Designing a minibinder against the mRNA interferase YafQ

The target is the bacterial mRNA interferase YafQ: MKLRTTTRFEKDYRKARESGRDISRLKYVMAWIASEEPLPPGLHDHPLLGMFKGRRECHLAGDWLLIYKLERGAVVFERTGNHSELFGR

The starting binder is: NDDDDEEDVGVDLSEEKKKLLKKIVKQLAKELKKEEKALKKGKGKKKEVLEELEEIKEEHMEQLVKLFDEFFEEYEKARKKAKKKKKQ

Computed backbone of the complex, before any changes:
């Protein structure tokens, strides 16, 4: 199984780290996704529609989201940030 | 070549490492189920149960992060190497 991130995710990650987000929580959820075990209900994991069709979203904390895609043999972490950054523009 | 990676910048997760991740995640899932059951039974102990579970979650979260940091660093190295190769 391959673990991949996009260039945009790396930029999002750096912004989250620089703004004081708890990066350990992000990595913890990424590790859970990589394990392929069902996510706990508290993460509110669900499929996305519209511009992110084919991806999934889960809630890391409060307004902090993680967008990822499940592919055959791979997990791709695509975006992370608040709702406005990801969907509002 | 059943894997059509257009970027091929990912990190392969070995079966050994995947087993370790699954083991820790399954233990954490069991603790979360214990939390859920305790909250259904507990009347005046909800706050104490939540505090105990937060501590347990922090311990398992730290374990997962350490394992994932190893994979993430391998990914960073592989990604930089792949980009240099394609730009040349």
């Amino acid at each position: 199984m391959k673990l991949r991130t996009t260039t945009r995710f790396e930029k999002d990650y750096r912004k989250a780290r620089e703004s004081g987000r708890d990066i350990s929580r992000l990595k913890y959820v990424m590790a859970w996704i990589a394990s392929e075990e069902p996510l706990p209900p508290g993460l509110h994991d669900h499929p996305l529609l519209g511009m992110f069709k084919g991806r999934r979203e889960c809630h890391l904390a409060g307004d902090w989201l993680l967008i990822y895609k499940l592919e055959r043999g791979a997990v791709v972490f695509e975006r992370t940030g608040n709702h406005s950054e990801l969907f509002g523009r | 070549n059943d894997d059509d990676d257009e970027e091929d910048v990912g990190v392969d997760l070995s079966e050994e490492k995947k087993k370790l991740l699954k083991k820790i995640v399954k233990q954490l899932a069991k603790e979360l189920k214990k939390e859920e059951k305790a909250l259904k039974k507990g009347k005046g102990k909800k706050k104490e149960v939540l505090e105990e579970l937060e501590e347990i979650k922090e311990e398992h979260m730290e374990q997962l992060v350490k394992l994932f940091d190893e994979f993430f660093e391998e990914y960073e190295k592989a990604r930089k190497k792949a980009k240099k190769k394609k730009k040349q």

All structures and binding outcomes here come from computation, not from measurement.

If we make Leu13Ile + Tyr75Leu in the starting binder, do we lose affinity? No, predicted affinity rises greatly. On the binder's strand, Ile13 keeps the backbone hydrogen bond to target Met1 but now rests against target Leu3. On the second helix, position 75 gives up its hydrogen bond to target Thr5 and also meets Leu3, as does binder Val11. This nonpolar cluster plausibly explains the gain, though neither swap can be credited alone. The design becomes the parent, the best so far and the base for further swaps.

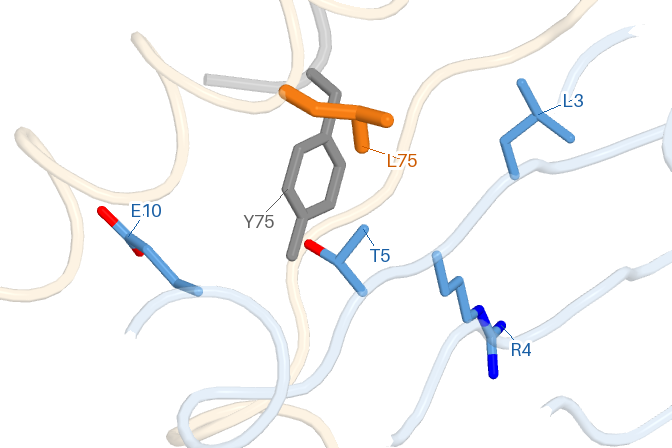
Tyr75Leu near target Leu3 and Thr5, with the old side chain gray, the new one orange and target residues blue. The close-ups each come from a single predicted structure, whose polar contacts are dashed; a bond that most other predictions lack is treated as absent in the text.

Would Asp8Gln + Lys26Arg + Met61Ala be preferred over the parent for engaging YafQ? Yes, it is predicted to bind better. Binder Gln8 settles against target Val76, which aspartate only grazed, and Arg26 on the first helix adds a salt bridge to target Glu37. Binder Ala61 still reaches target Tyr28, while Asp5 in the binder's opening loop gains backbone hydrogen bonds to target Thr7 and Arg8. Any of the new contacts may help, and all three swaps carry forward.

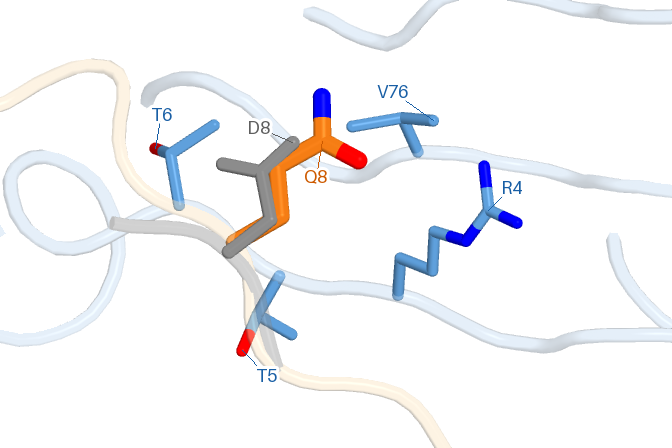
Asp8Gln beside target Arg4, Thr5, Thr6 and Val76.

Does Gly10Ala + Asp12Lys + Leu21Val improve binding, or is it a liability? It's a large predicted liability, so the parent stays. Binder Ala10 and Val21 add contact with target Arg4 and Ala31, respectively. However, Lys12 replaces a salt bridge to target Lys2 with a like charge, and binder Asp5 loses its backbone bonds to the target. Those losses probably outweigh the extra contact.

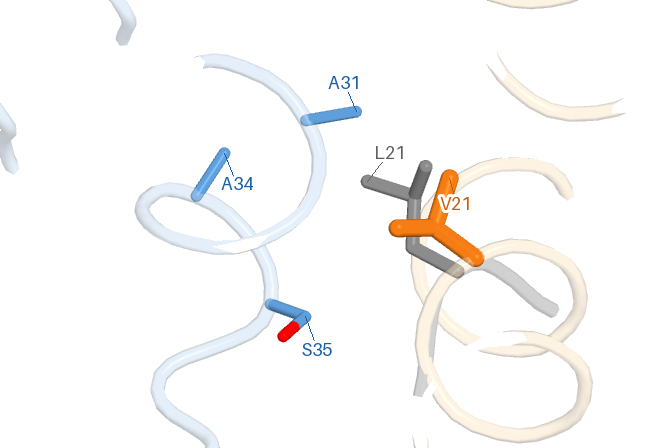
Leu21Val beside target Ala31, Ala34 and Ser35.

If we make Gln8Asn + Leu75Glu, do we lose affinity? Yes, modelled affinity falls steeply. The binder's shorter Asn8 no longer reaches target Val76, and Glu75 leaves target Leu3 without finding a stable partner. Binder Asp4 and Asp5 also lose their backbone bonds to the target. A carboxylate likely suits the nonpolar patch poorly, though both swaps may contribute.

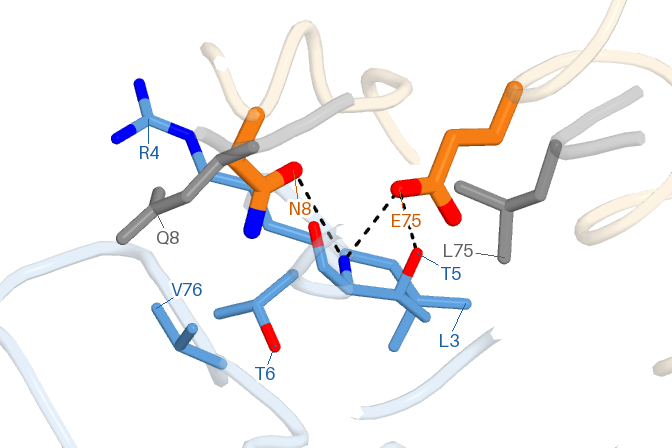
Gln8Asn + Leu75Glu near target Leu3, Thr5 and Val76.

Would Glu7Val + Ile13Lys + Phe72Leu be preferred over the parent? No, the parent is expected to bind far better. There, binder Glu7 bonds to the backbone of target Thr7, Ile13 touches target Leu3, and Phe72 lies against target Tyr13, Lys27 and Met30. The new design cannot be placed reliably on YafQ, so its contacts offer no explanation. Putting a charge beside Leu3 is one possible cause.

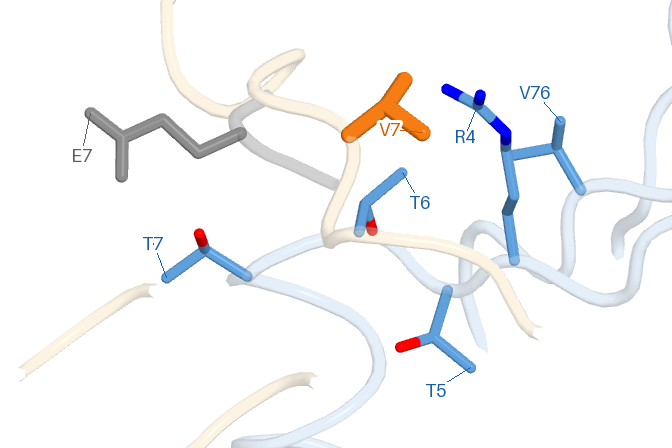
Glu7Val near target Thr5, Thr6 and Thr7.

Does Leu28Met + Val65Ile help binding, or hurt it? It hurts predicted binding badly. Binder Met28 keeps leucine's contacts with target Tyr28 and Trp32, while Ile65 stays against target Lys27 and Tyr28 and adds Ser24. The contacts don't explain the drop, which shows that even conservative swaps can be costly.

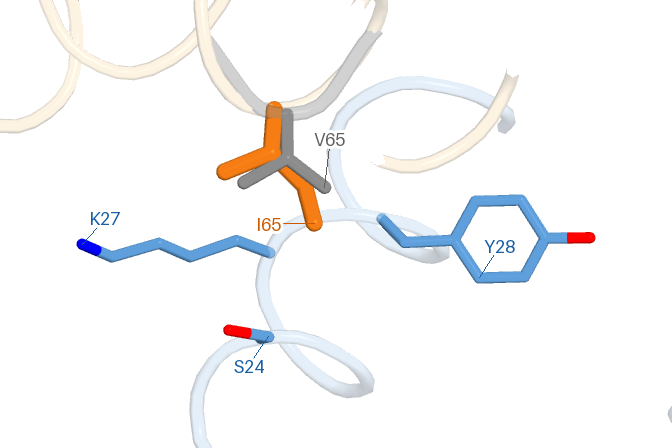
Val65Ile beside target Ser24, Lys27 and Tyr28.

If we make Glu6Arg + Val11Gln, does affinity suffer? Yes, computed affinity falls. Binder position 6 only brushes target Thr6 with either side chain. Gln11 keeps the backbone hydrogen bond to target Leu3 but loses valine's snug contact with it. That is the likelier cause, since a polar side chain can preserve strand pairing while leaving a nonpolar neighbor uncovered.

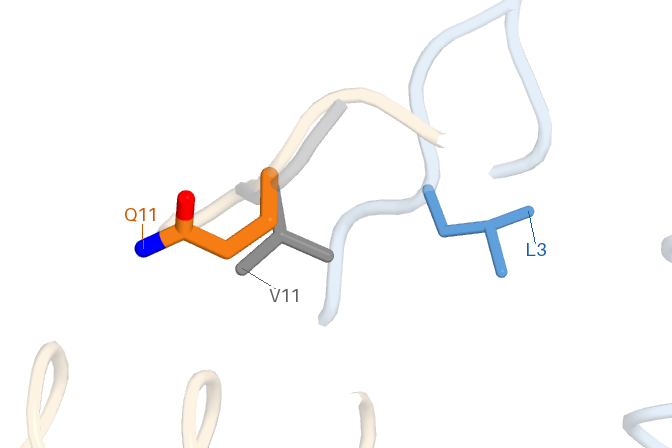
Val11Gln beside target Leu3.

Would Phe72Ile + Leu75Gln + Lys83Glu engage the target better than the parent? No, the prediction strongly favors the parent. Binder Ile72 retains target Lys27 but loses Tyr13 and Met30, and Gln75 trades target Leu3 for a hydrogen bond to Thr5, much like the original tyrosine. Glu83 removes a positive charge near target Arg14, but that relief apparently cannot repay the lost nonpolar contact.

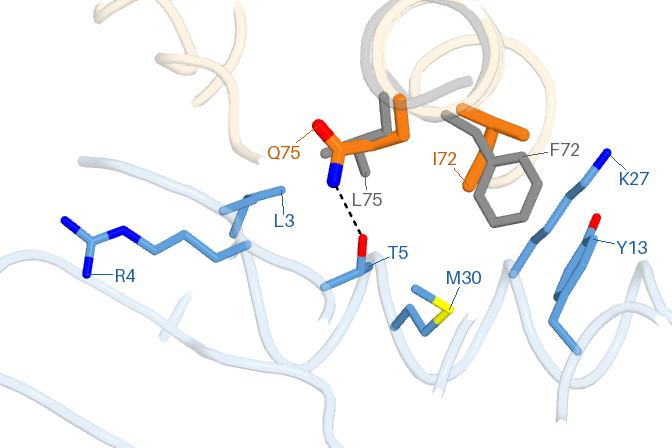
Phe72Ile + Leu75Gln near target Leu3, Thr5, Tyr13, Lys27 and Met30.

Is Lys22Ala + Leu64Tyr + Phe71Tyr an improvement or a liability? It's a severe liability in the model. Binder Ala22 loses lysine's salt bridge to target Glu37 and its contact with Ser35. Tyr64 meets target Tyr28 and Ala31 as leucine did, and position 71 still only skims target Leu3. The missing charge pair or the added bulk could be responsible.

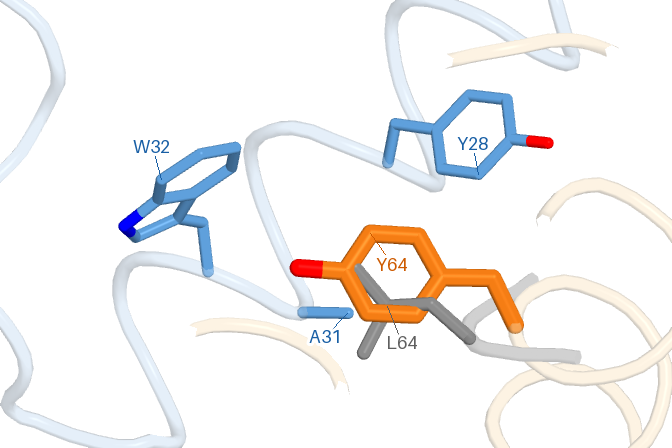
Leu64Tyr beside target Tyr28, Ala31 and Trp32.

If we make Val25Gly + Arg26Leu, do we lose affinity? Yes, the predicted loss is large. Binder Val25 nestles among target Trp32, Ser35 and Glu37, and glycine gives up nearly all of that contact. Leu26 still touches target Glu37 but cannot form a salt bridge, and binder Lys18 loses its bridge to target Glu36. Glycine's flexibility may also loosen the first helix.

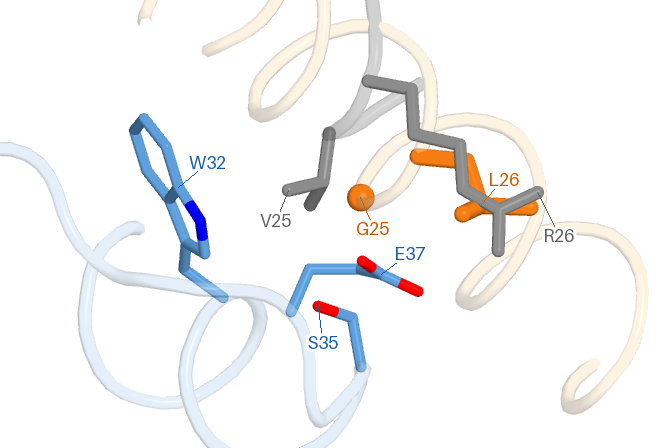
Val25Gly + Arg26Leu beside target Trp32, Ser35 and Glu37.

Would Phe72Val + Arg79Lys be preferred over the parent? No, the parent's modelled binding is much stronger. The binder's short Val72 has no lasting contact with target Tyr13, Lys27 or Met30, and Asp5 loses its backbone bonds to the target. Lys79 exchanges a hydrogen bond to target Thr5 for a salt bridge to Glu10, which seems too little to compensate.

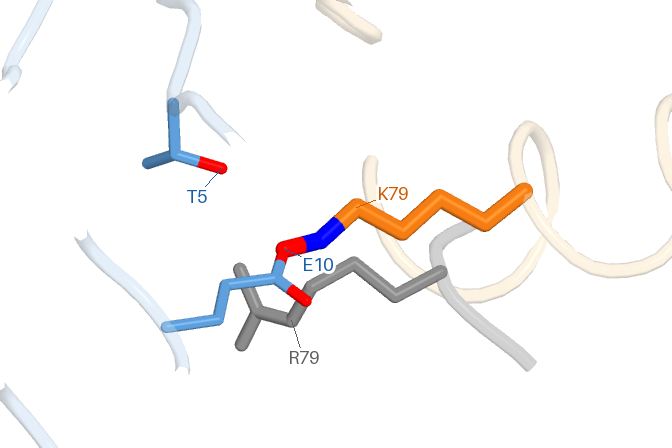
Arg79Lys near target Thr5 and Glu10.

Does Val11Arg + Lys83Gln improve binding, or is it a liability? It's predicted to be a major liability. Like glutamine before it, binder Arg11 preserves the backbone bond to target Leu3 but loses the close side-chain fit. Gln83 removes the like charge near target Arg14, although binder Glu76 now sits near target Glu10, another unfavorable pairing. The repeated loss at Leu3 suggests that valine matters.

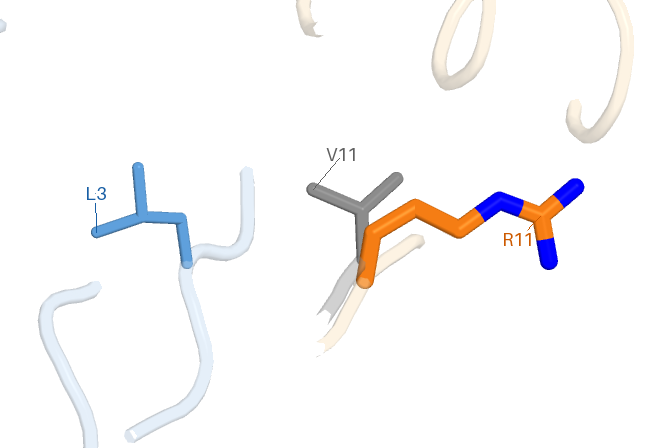
Val11Arg beside target Leu3.

If we make Phe68Met + Lys83Arg, do we lose affinity? No, predicted affinity is about the same. Binder Met68 reaches target Leu3, Lys27, Met30 and Ala31 just as phenylalanine does, so a flexible nonpolar chain seems able to stand in for the ring. Arg83 keeps a positive charge near target Arg14. With no clear gain, the parent is retained.

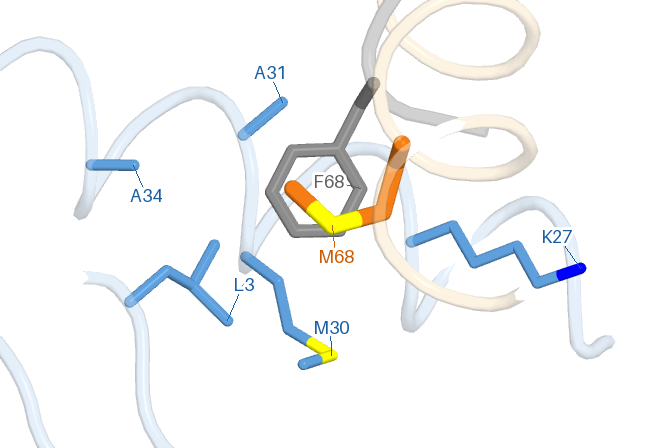
Phe68Met among target Leu3, Lys27, Met30 and Ala31.

Would Val25Ile + Phe68Thr be favored over the parent? No, the parent is computed to bind far better. Binder Thr68 hydrogen-bonds to the backbone of target Lys27 but abandons Leu3, Met30 and Ala31. Ile25 loses target Ser35, and binder Leu32 parts from target Trp32 and Pro40. Small, polar threonine probably underfills its site, though isoleucine may share the blame.

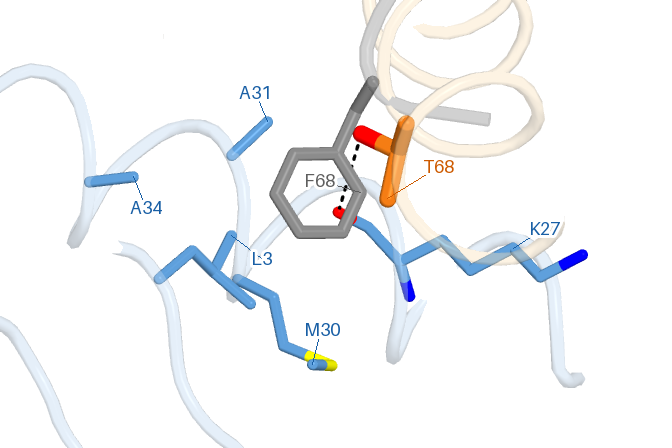
Phe68Thr among target Leu3, Lys27, Met30 and Ala31.

Does Val9Lys + Ala29Leu + Phe68Trp strengthen binding, or weaken it? It greatly weakens predicted binding. Binder Lys9 keeps the backbone bond to target Thr5, and position 29 still hardly reaches target Trp32. Trp68 holds phenylalanine's contacts and adds target Ala34, yet binder Asp4 and Asp5 lose their backbone bonds to the target. The larger ring or the new charge on the strand might displace that loop.

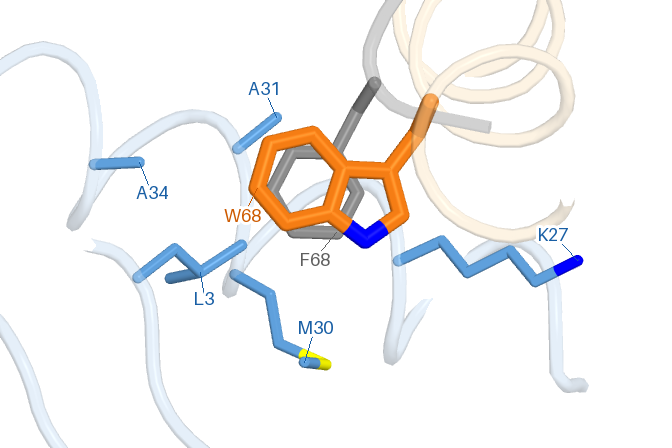
Phe68Trp among target Leu3, Lys27, Met30, Ala31 and Ala34.

If we make Asp12Gln + Phe72Met, do we lose affinity? No, we are predicted to gain it. Binder Gln12 gives up the salt bridge to target Lys2, instead lying against target Met1 and hydrogen-bonding to its backbone. Met72 keeps only target Tyr13, and binder Lys83 is no longer close to target Arg14. The hold on Met1 may help, and methionine reaches Tyr13 where isoleucine and valine did not, but the effects cannot be separated. Both swaps enter the new parent.

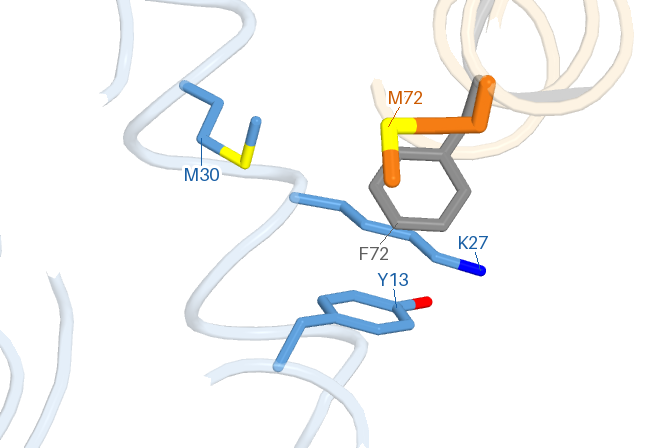
Phe72Met near target Tyr13, Lys27 and Met30.

Would Glu7Asn + Val11Ala be preferred over this parent? No, its expected binding is far weaker. Binder Asn7 and Ala11 keep their backbone bonds to target Thr7 and Leu3, respectively, but alanine loses valine's fit against Leu3. Binder Asp4 and Asp5 lose their backbone bonds to the target too. Every replacement tried for Val11 sheds the same contact, which points to its importance, although none is tested alone.

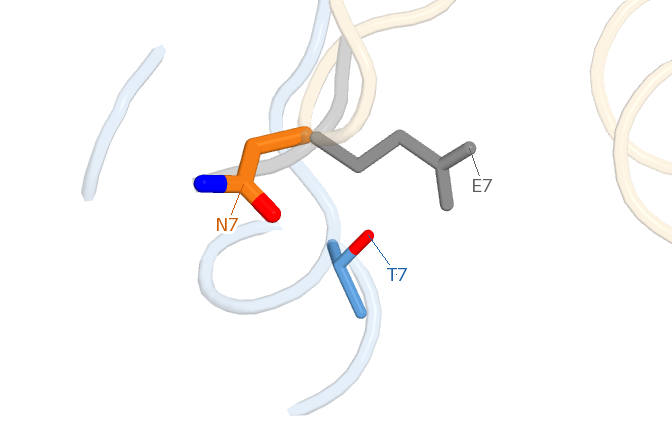
Glu7Asn beside target Thr7.

Does Asp4Asn + Leu28Ala improve binding, or is it a liability? It's a large liability in the prediction. Binder Asn4 preserves the backbone hydrogen bond to target Thr7. Leu28 spans target Tyr28 and Trp32, whereas alanine reaches only Trp32. Poorer coverage of that aromatic surface is the likely cost, even though binder Ala29 now touches Trp32 as well.

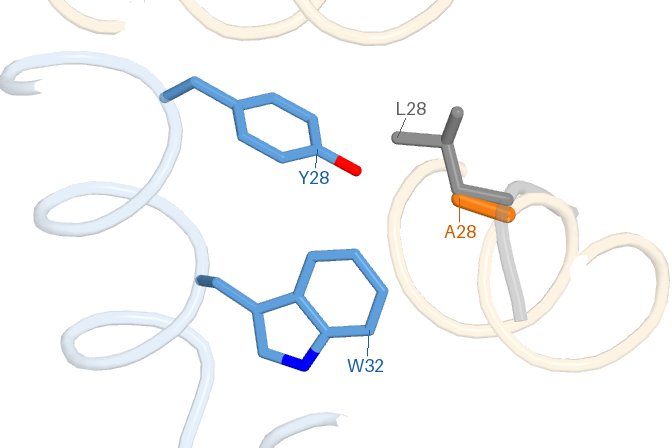
Leu28Ala beside target Tyr28 and Trp32.

The best design overall carries Asp8Gln + Asp12Gln + Leu13Ile + Lys26Arg + Met61Ala + Phe72Met + Tyr75Leu. It is predicted to bind far better than the starting binder, with a confidently modelled interface.

Its sequence is: NDDDDEEQVGVQISEEKKKLLKKIVRQLAKELKKEEKALKKGKGKKKEVLEELEEIKEEHAEQLVKLFDEFMEELEKARKKAKKKKKQ

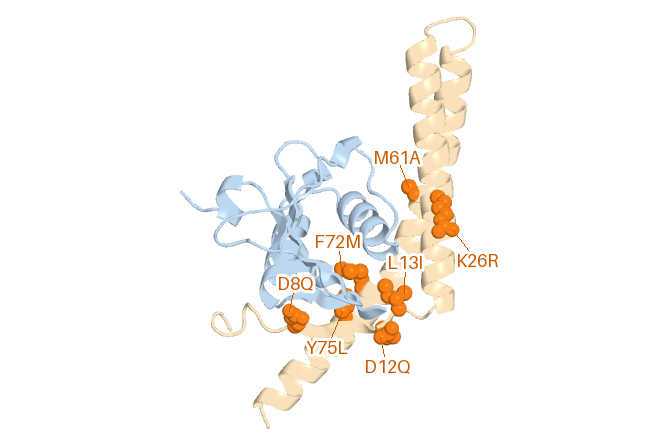
The final complex, with the target pale blue, the binder pale orange and side chains that differ from the start as orange spheres.

The predictions favor a binder whose strand pairs with YafQ's first strand, with Val9, Val11 and Ile13 bonding to the backbone of target Thr5, Leu3 and Met1. They also favor nonpolar side chains around target Leu3, supplied by binder Val11, Ile13, Phe68 and Leu75. Glutamines at binder positions 8 and 12 suit target Val76 and Met1, and the opening loop extends the backbone bonding to target Thr7 and Arg8.

On the helices, the favored designs cover target Tyr28 and Trp32 with binder Val25, Leu28, Leu64 and Val65. Binder position 68 appears to accept phenylalanine or methionine, and position 72 seems to need a nonpolar side chain long enough to reach target Tyr13. Positive side chains at binder positions 18, 22 and 26 complement target Glu36 and Glu37.

Because the swaps come in groups, these preferences are inferences. The predictions argue against polar or charged side chains around target Leu3, against shrinking binder positions 11, 25 or 28, and against assuming that extra bulk or a new polar bond will make up for a disturbed nonpolar fit.